The binder, a nanobody, covered a largely helical surface of the Immunity protein 63 domain-containing protein from Moraxella osloensis, where aromatic and charged side chains lay beside a few strands and loops. All structures and effects came from computational prediction, and none was confirmed by experiment.

Target sequence: MMLTFDDIQNQIYQFGKILNIPIENLKIYNAQQIDGTPFISIIGDEYHYISMERGQILSENRAKDIDELLYWIMKDILWQEASDFELKNRRPNQDFRRLFFAKQLELMGKINSLWELKRQNEIINILSVAPYNDDI

Starting binder: QVKLQESGGGLVQPGESLTLSCAVSVRLSGALLMGWYRQAPGKQREMVASIDMFGGTNYLDSVKGRFTVSRDNTKNTVKLQMNSLKPEDTAIYYCNALIDRPAFNKDYWGQGTQVTVSS

This is the structural model for those sequences.
């Protein structure tokens, strides 16, 4: 059974409540945004998560499973949360990604342990291509 | 469909300068790391310079002090200023972006631009 846009927004608000994220940082969209912020389109039995800039589709991710869509949305929200955390807590001579990734995993784990594992696997892949570099 | 397009390569004399530019088709807000790699004939590709999403930079030891990487998020470009060029800098230079987006985390590579420093 497909969730409506309002159902999805309410789920994101519930996750944000658990994570103590201000409600203004949890807003999702169902129409193209000028700044390229992804938006949701529900077409038939699929959820579409779309990023567009200057009228061009940059990415369009499709899922029949609401769990996948919610993961994508929360990953974007937690990207910003982890970025803010890292800037405020930056350690000298340390790759910023150490605190940034650790914070993302912490927050994912508070709302969904399978999402935490999924993010951990993504991070392993990132580090296989671009290992941490603390000589900065 | 992220696209990276390099420009600015060419043939120069030792001691001269070149500026490489990389136009990226998306906003750089999703890029953890941007940078430049090079590959000379018969050698493995090596990282030359990188710049992270907060402006932190890293350089290959042999180019430190001569090369400067920068990014302009408003123009979605990454540049490599190469000063005091040496024959050893001759290579194909590739722009690279490590993009971490909701449904994927991918390396993206440009097609490369040739830099040749006369010996």
């Amino acid at each position: 059974m497909m969730l409506t846009f309002d159902d999805i927004q309410n789920q994101i608000y519930q996750f944000g409540k658990i994570l103590n994220i201000p409600i203004e940082n949890l807003k999702i969209y169902n129409a193209q945004q000028i700044d390229g912020t992804p938006f949701i389109s529900i077409i038939g039995d699929e959820y579409h998560y779309i990023s567009m800039e200057r009228g061009q589709i940059l990415s369009e991710n499709r899922a029949k499973d609401i769990d996948e869509l919610l993961y994508w949305i929360m990953k974007d929200i937690l990207w910003q949360e982890a970025s803010d955390f890292e800037l405020k807590n930056r350690r000298p001579n340390q790759d910023f990604r150490r605190l940034f990734f650790a914070k993302q995993l912490e927050l994912m784990g508070k709302i969904n342990s399978l999402w935490e594992l999924k993010r951990q696997n993504e991070i392993i892949n990132i580090l296989s291509v671009a290992p941490y570099n603390d000589d900065i | 469909q992220v696209k990276l397009q390099e420009s600015g390569g060419g043939l120069v004399q030792p001691g001269e300068s070149l500026t490489l530019s990389c136009a990226v088709s998306v906003r750089l807000s999703g890029a953890l790391l941007m940078g430049w790699y090079r590959q000379a004939p018969g050698k493995q590709r090596e990282m030359v310079a990188s710049i992270d999403m907060f402006g932190g930079t890293n350089y290959l030891d042999s180019v430190k002090g001569r090369f400067t990487v920068s990014r302009d998020n408003t123009k979605n470009t990454v540049k490599l200023q190469m000063n005091s060029l040496k024959p050893e800098d001759t290579a194909i230079y590739y722009c690279n972006a490590l993009i971490d987006r909701p449904a994927f985390n991918k390396d993206y590579w440009g097609q490369g631009t040739q830099v040749t420093v006369s010996s």

Numbering runs sequentially along each chain rather than following an antibody scheme. Each step mutated the incumbent, the best design up to that point. Mutated residues belong to the binder, and their contact partners to the target.

## Step 1: Leu32Phe, Asp100Gln, Pro102Arg

Leu32 in CDR1 lay against Trp79, Phe96, Phe100, Phe101 and Ile126. In CDR3, Asp100 formed salt bridges with Lys75 and Arg119, and Pro102 rested on Tyr49, Trp72 and Asp76. Making these mutations sent predicted binding sharply down. No reliable pose emerged; lost charge pairing or crowding could have been responsible.

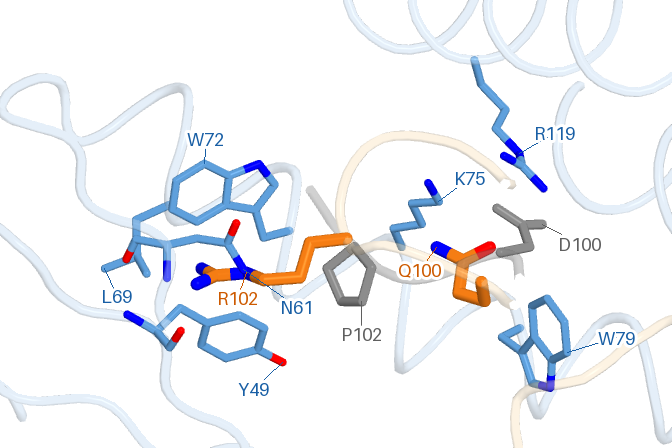
Pro102Arg and Asp100Gln, overlaid on the earlier pose near target Trp72, Lys75 and Arg119, with old side chains gray, new ones orange and target residues blue. In every panel, a dashed line is a polar contact in that particular model; some don't hold up in repeat predictions, and the text doesn't count them.

## Step 2: Phe54Ser, Pro102Met, Ala103Trp

Phe54 in CDR2 contacted Ser83, Leu87, Arg90 and Phe96, Pro102 sat against Tyr49 and Trp72, and Ala103 grazed Asn61. Applied to the incumbent, the set strongly disfavored modelled binding. The binder could not be placed confidently, perhaps because it had lost both an aromatic ring and a loop-stiffening proline.

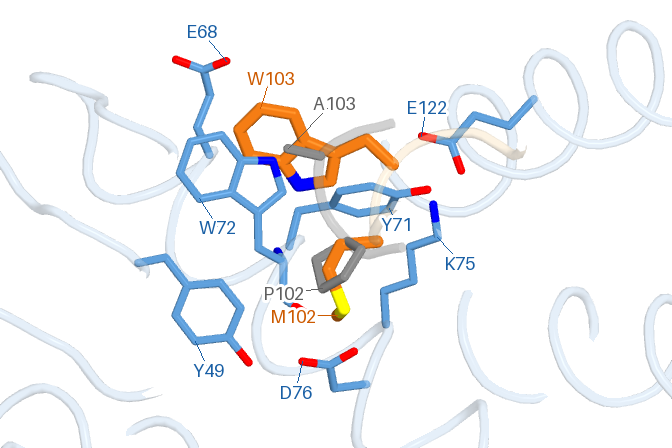
Pro102Met and Ala103Trp, overlaid on the earlier pose near target Tyr49 and Trp72.

## Step 3: Leu33Phe, Asn105Gln

Leu33 in CDR1 only brushed Ala130, as Asn105 in CDR3 did Glu122 and Asn125. In this binder, the pair boosted predicted binding and was carried forward. Phe33 met Phe96 and Arg97, while Gln105 reached across Glu122 and Ile126. The larger side chains probably filled unused space, outweighing contacts lost between binder Leu32 and target Phe100 and between binder Phe104 and target Ser59.

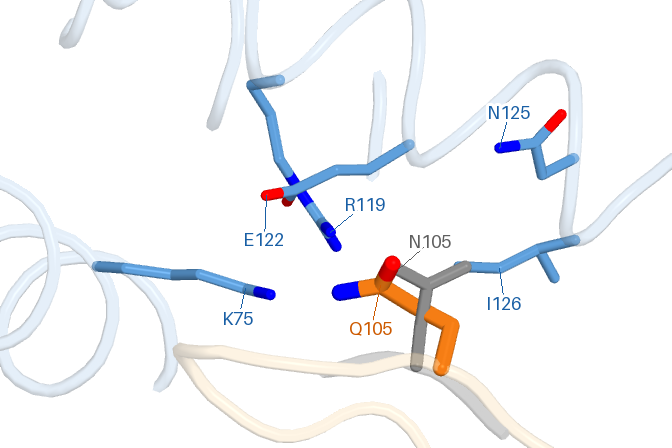
Asn105Gln beside target Glu122, Asn125 and Ile126.

## Step 4: Gly30Tyr, Arg101Pro, Ala103Gly

Gly30 in CDR1 skimmed Trp79, the backbone of Arg101 hydrogen-bonded to Lys75, and Ala103 now lay against Asn61 and Trp72. Under these mutations, computed binding was better, and the variant became the incumbent. Tyr30 leaned on Asp76 and hydrogen-bonded to it, Pro101 kept the backbone bond, and Gly103 made only faint contact. Binder Pro102 gained a backbone hydrogen bond to Asn61. Both the tyrosine and a reshaped CDR3 may have contributed.

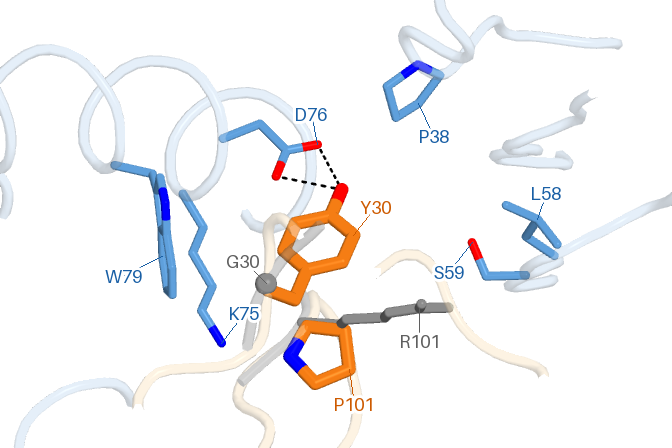
Arg101Pro and Gly30Tyr near target Lys75, Asp76 and Trp79.

## Step 5: Tyr30Asn

Tyr30 held Asp76 through packing and a hydrogen bond. With asparagine there, the binder's predicted hold loosened greatly. Asn30 hardly reached Asp76 or Trp79, suggesting that a polar group needed the ring's length and bulk to be useful here.

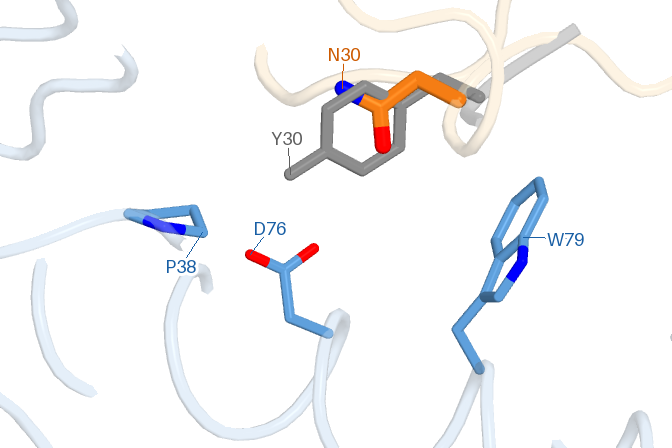
Tyr30Asn near target Asp76 and Trp79.

## Step 6: Asp52Glu, Met53Thr

In CDR2, Asp52 touched Phe96, and Met53 lay among Trp79, Phe96 and Phe100. When both were changed, expected binding fell steeply. The pose was uncertain, but short, branched threonine plausibly could not follow methionine in between the aromatic rings.

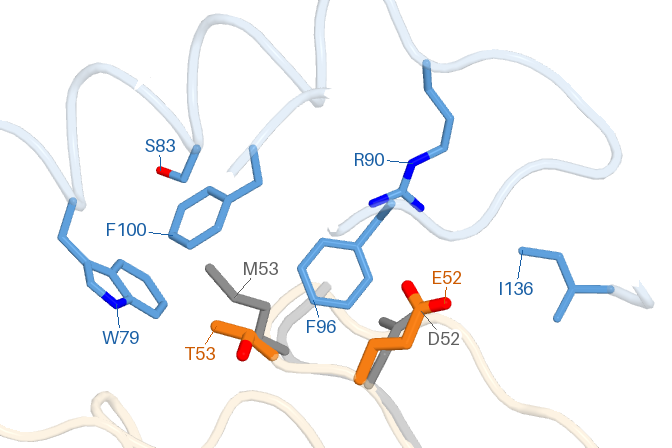
Met53Thr and Asp52Glu near target Trp79, Phe96 and Phe100.

## Step 7: Ser29Arg, Leu98Val, Asp100Trp

Ser29 in CDR1 grazed Trp79, Leu98 in CDR3 covered Ile126 and Ala130, and Asp100 paired with Lys75 and Arg119. Applied together, the mutations heavily disfavored predicted binding. No dependable pose was found. A bulky, neutral ring seemed ill suited to those positive charges, although its effect was not isolated.

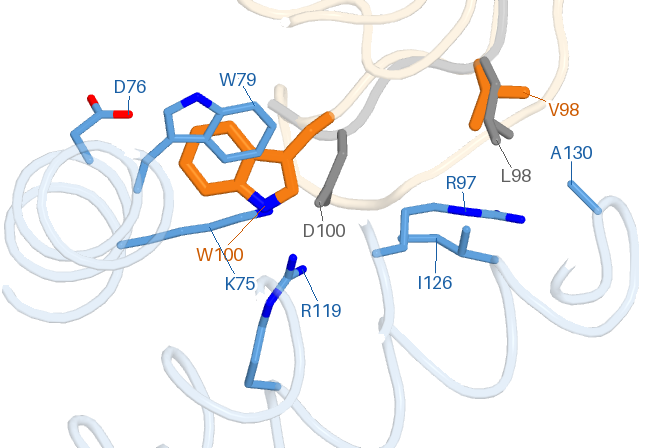
Asp100Trp and Leu98Val, overlaid on the earlier pose near target Lys75, Arg119 and Ile126.

## Step 8: Arg27Gln, Pro101Phe

Arg27 in CDR1 hydrogen-bonded to the Gly36 backbone and lay along Leu58, while the Pro101 backbone bonded to Lys75. In this binder, the pair reduced modelled binding. Those hydrogen bonds survived, Gln27 added one to Ser51, and Phe101 touched Ser59, though packing on Gly36 was lost. The contacts did not readily explain the decline; lost charge or loop rigidity may have mattered.

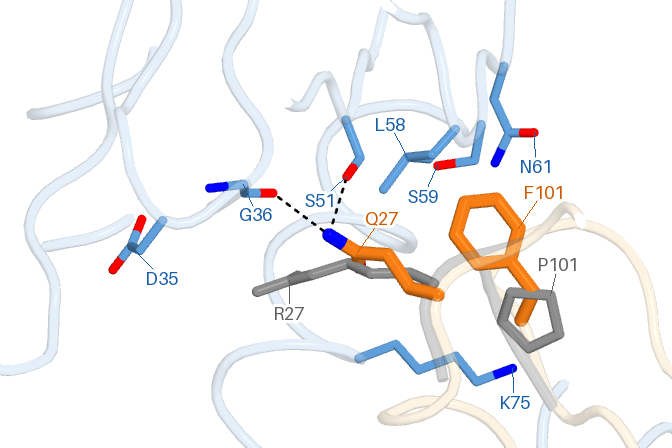
Arg27Gln and Pro101Phe near target Gly36, Ser51, Ser59 and Lys75.

## Step 9: Phe54Tyr

Phe54 sat against Ser83, Leu87, Arg90 and Phe96. Under this mutation, predicted binding was essentially unaffected, and the incumbent stayed. Tyr54 preserved the packing and added hydrogen bonds to Glu86 and the Ser83 backbone. These may only have repaid the cost of taking a hydroxyl out of water.

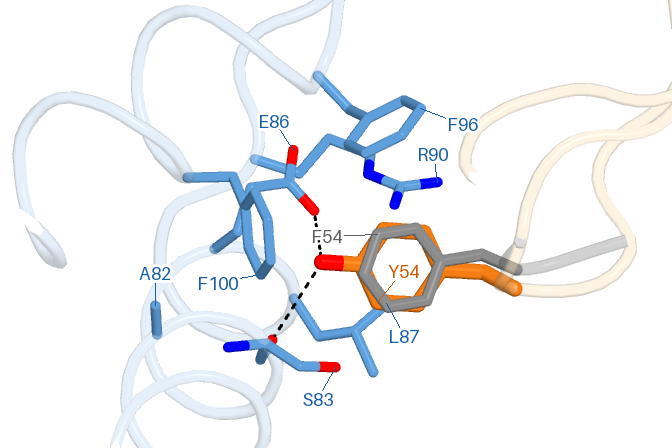
Phe54Tyr beside target Ser83, Glu86, Leu87 and Phe96.

## Step 10: Ser29Ala, Phe54Tyr, Leu98Gln

Ser29 lay at the edge of Trp79, Phe54 against Leu87 and Phe96, and Leu98 over Ile126 and Ala130. With these mutations, the computed hold loosened drastically, leaving no credible pose. Because Phe54Tyr alone had been neutral, suspicion fell on the other two, perhaps especially on polar glutamine facing a nonpolar patch.

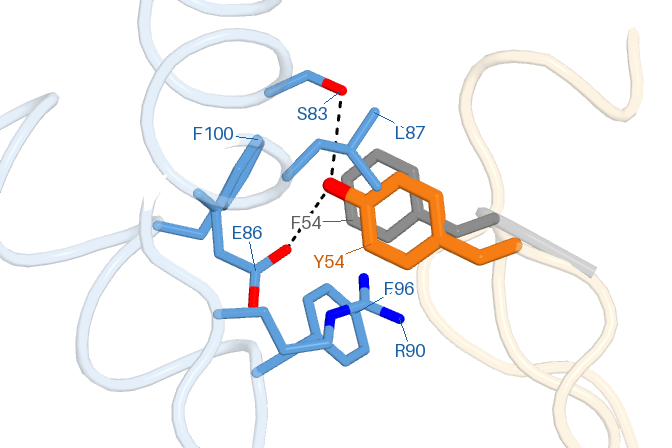
Phe54Tyr near target Leu87, Arg90 and Phe96.

## Step 11: Tyr30Leu, Leu32Tyr, Pro101Gly

Tyr30 bonded to Asp76, Leu32 nestled among Trp79, Phe96, Phe101 and Ile126, and the Pro101 backbone bonded to Lys75. Changing all three drove predicted binding far down. The binder's placement became unreliable. Leucine could not replace the hydroxyl's bond, tyrosine may have crowded the aromatic cluster, and glycine probably slackened CDR3.

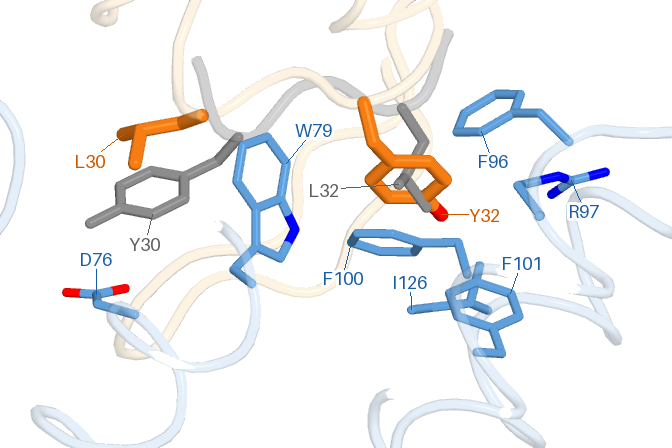
Leu32Tyr and Tyr30Leu near target Asp76, Trp79 and Phe96.

## Step 12: Ser29Asp, Tyr30Ile

Ser29 made glancing contact with Trp79, and Tyr30 engaged Asp76. Applied to the incumbent, the pair strongly disfavored expected binding. No pose could be trusted. Isoleucine offered Asp76 no side-chain hydrogen bond, and the new aspartate might have been repelled by it.

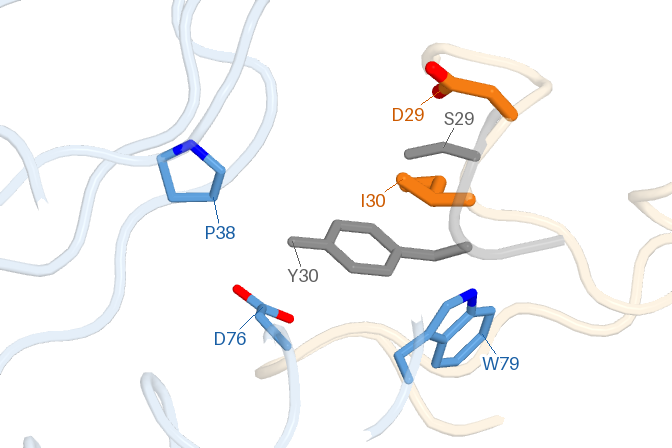
Tyr30Ile and Ser29Asp near target Asp76 and Trp79.

## Step 13: Phe33Val, Phe54Leu

Phe33 and Phe54 both contacted Phe96, with Phe33 also on Arg97 and Phe54 on Ser83, Leu87 and Arg90. In this binder, the mutations greatly reduced predicted binding. Val33 kept only Arg97, and Leu54 only Arg90 and Phe96. Binder Tyr30 and Leu98 also stopped packing against Asp76 and Ala130, respectively, suggesting that the smaller side chains unsettled the wider interface.

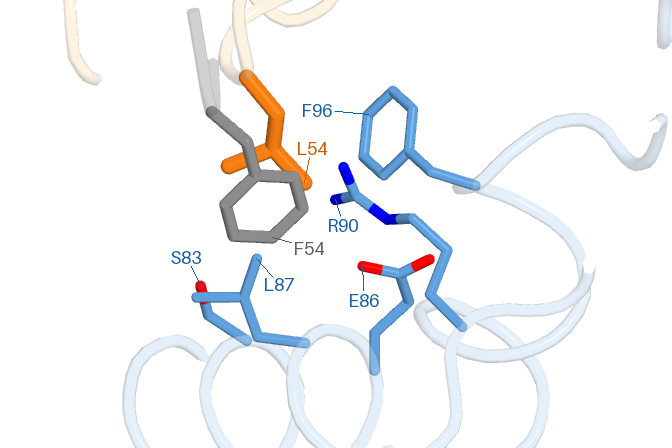
Phe54Leu near target Ser83, Leu87, Arg90 and Phe96.

## Step 14: Met34Ala

Met34 in CDR1 had no persistent contact with the target. Under Met34Ala, modelled binding was better, and the mutation was kept. Ala34 made no lasting contact either, but binder Arg27 gained a hydrogen bond to the Asp35 backbone. The benefit was presumably indirect, perhaps from a resettling of CDR1.

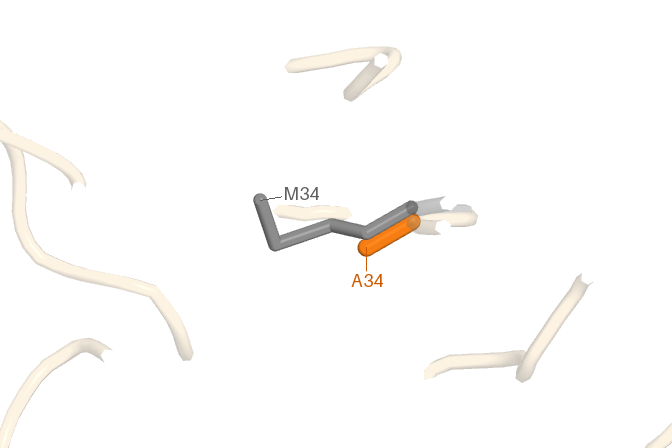
Met34Ala, with no target residue near enough to be drawn.

## Step 15: Asp52Glu, Asp107Glu

Asp52 rested on Phe96, and Asp107 in CDR3 scarcely met Val129. With both lengthened, the predicted hold was about unchanged, and the incumbent remained. Glu52 still touched Phe96, while Glu107 had no stable contact. This tolerance pointed to Met53Thr as the likelier cause of the loss in step 6.

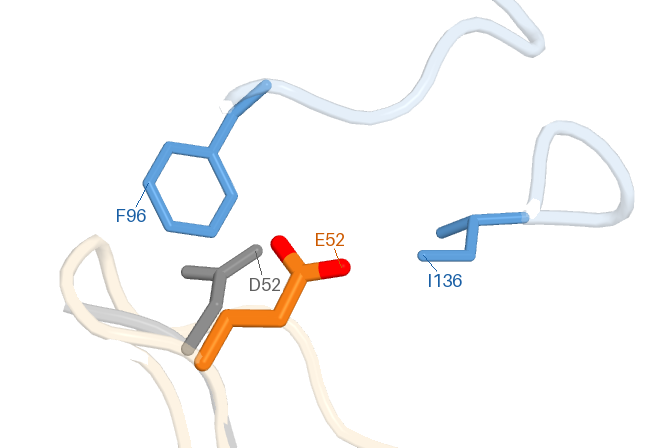
Asp52Glu near target Phe96 and Ile136.

## Step 16: Asp100Gln, Gly103Arg

Asp100 paired with Lys75 and Arg119 despite lying close to the like-charged Glu122, and Gly103 brushed Asn61 and Trp72. Making both mutations sent computed binding far down, with no convincing pose. Removing the carboxylate again seemed costly, though arginine might also have been too large for its site.

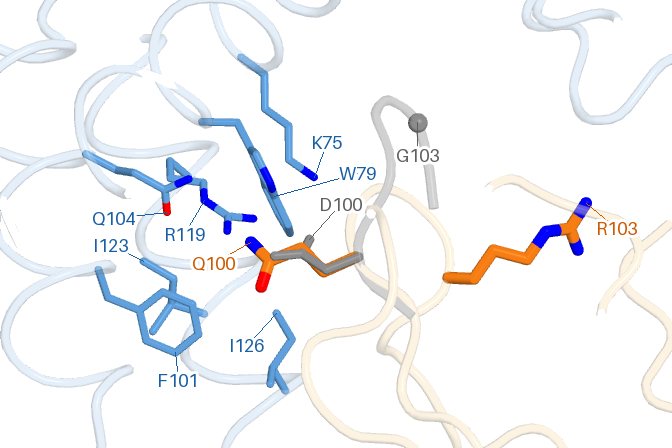
Asp100Gln and Gly103Arg, overlaid on the earlier pose near target Lys75, Trp79 and Arg119.

## Step 17: Arg27His, Leu32Tyr

Arg27 hydrogen-bonded to the backbone of Asp35 and Gly36, and Leu32 was surrounded by Trp79, Phe96, Arg97, Phe100, Phe101 and Ile126. Applied to the incumbent, the pair severely disfavored predicted binding. The pose was again unresolved. Histidine may have fallen short of the target loop, and tyrosine may have overfilled the space that leucine occupied.

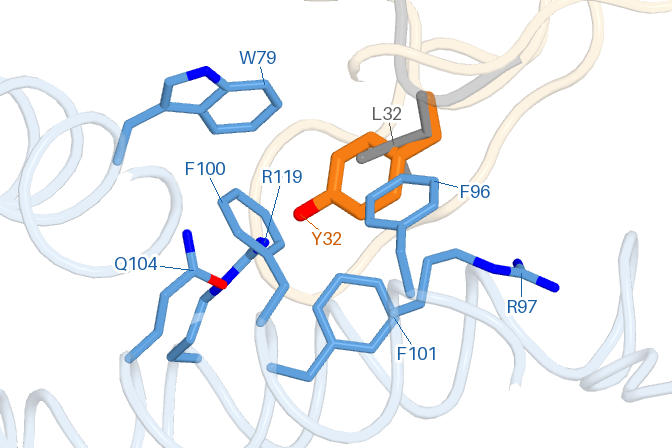
Leu32Tyr, overlaid on the earlier pose among target Trp79, Phe96, Phe100 and Phe101.

## Step 18: Asp52Ile, Phe54Leu

Asp52 touched Phe96, and Phe54 spanned Ser83, Glu86, Leu87, Arg90 and Phe96. In this binder, the pair reduced expected binding. Ile52 stayed on Phe96, but Leu54 retained only Leu87. Binder Phe33 lost Phe96 and Arg97, although binder Asn58 picked up Ile136. Leucine again appeared to cover less of this surface than a ring did.

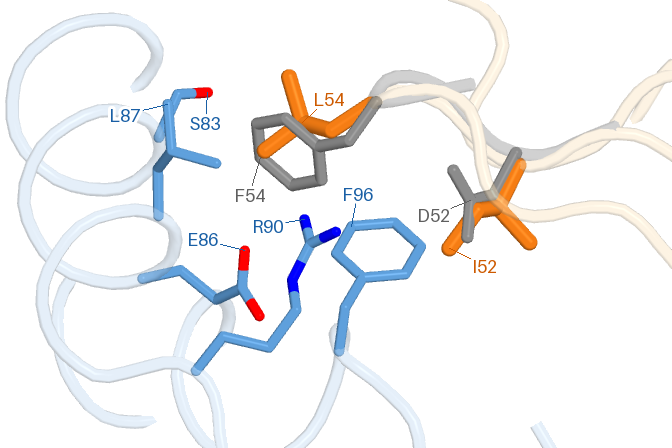
Phe54Leu and Asp52Ile near target Leu87, Arg90 and Phe96.

## The best design and the target's preferences

The step 14 design was best overall, carrying Gly30Tyr, Leu33Phe, Met34Ala, Arg101Pro, Ala103Gly and Asn105Gln. Its interface was modelled with confidence, and its predicted binding far exceeded that of the starting binder.

Final binder: QVKLQESGGGLVQPGESLTLSCAVSVRLSYALFAGWYRQAPGKQREMVASIDMFGGTNYLDSVKGRFTVSRDNTKNTVKLQMNSLKPEDTAIYYCNALIDPPGFQKDYWGQGTQVTVSS

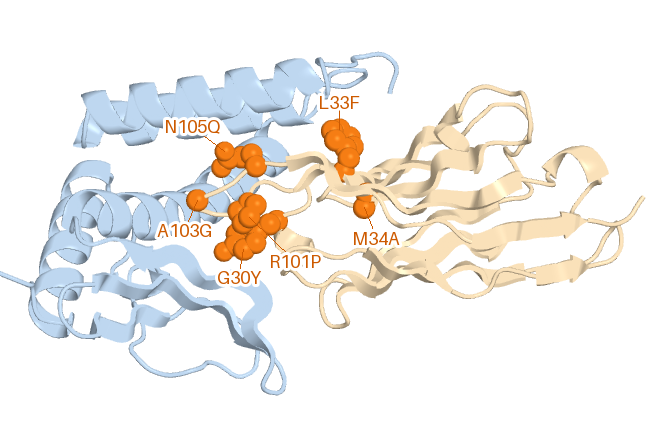
The final complex, with the target pale blue, the binder pale orange and side chains that differ from the start as orange spheres.

The predictions favored a nonpolar core around the target's Trp79, Phe96, Phe100, Phe101 and Ile126, built from the binder's Leu32, Phe33, Met53 and Leu98, with phenylalanine or tyrosine at 54 extending toward target Leu87. Around that core, they favored binder Asp100 against Lys75 and Arg119, Tyr30 reaching Asp76, and Arg27 bonding to the backbone of Asp35 and Gly36. The preferred CDR3 had prolines at 101 and 102, a small residue at 103 and glutamine at 105. Alanine was preferred to methionine at binder position 34, and glutamate was tolerated at 52 and 107.

The predictions disfavored designs that neutralized binder position 100, put a larger ring at 32, shortened Met53 or Leu98, made 98 polar, or removed the rings at 30, 33 or 54. Among these changes, only the replacement of Tyr30 was tested alone, so the rest remained inferences from combined mutations.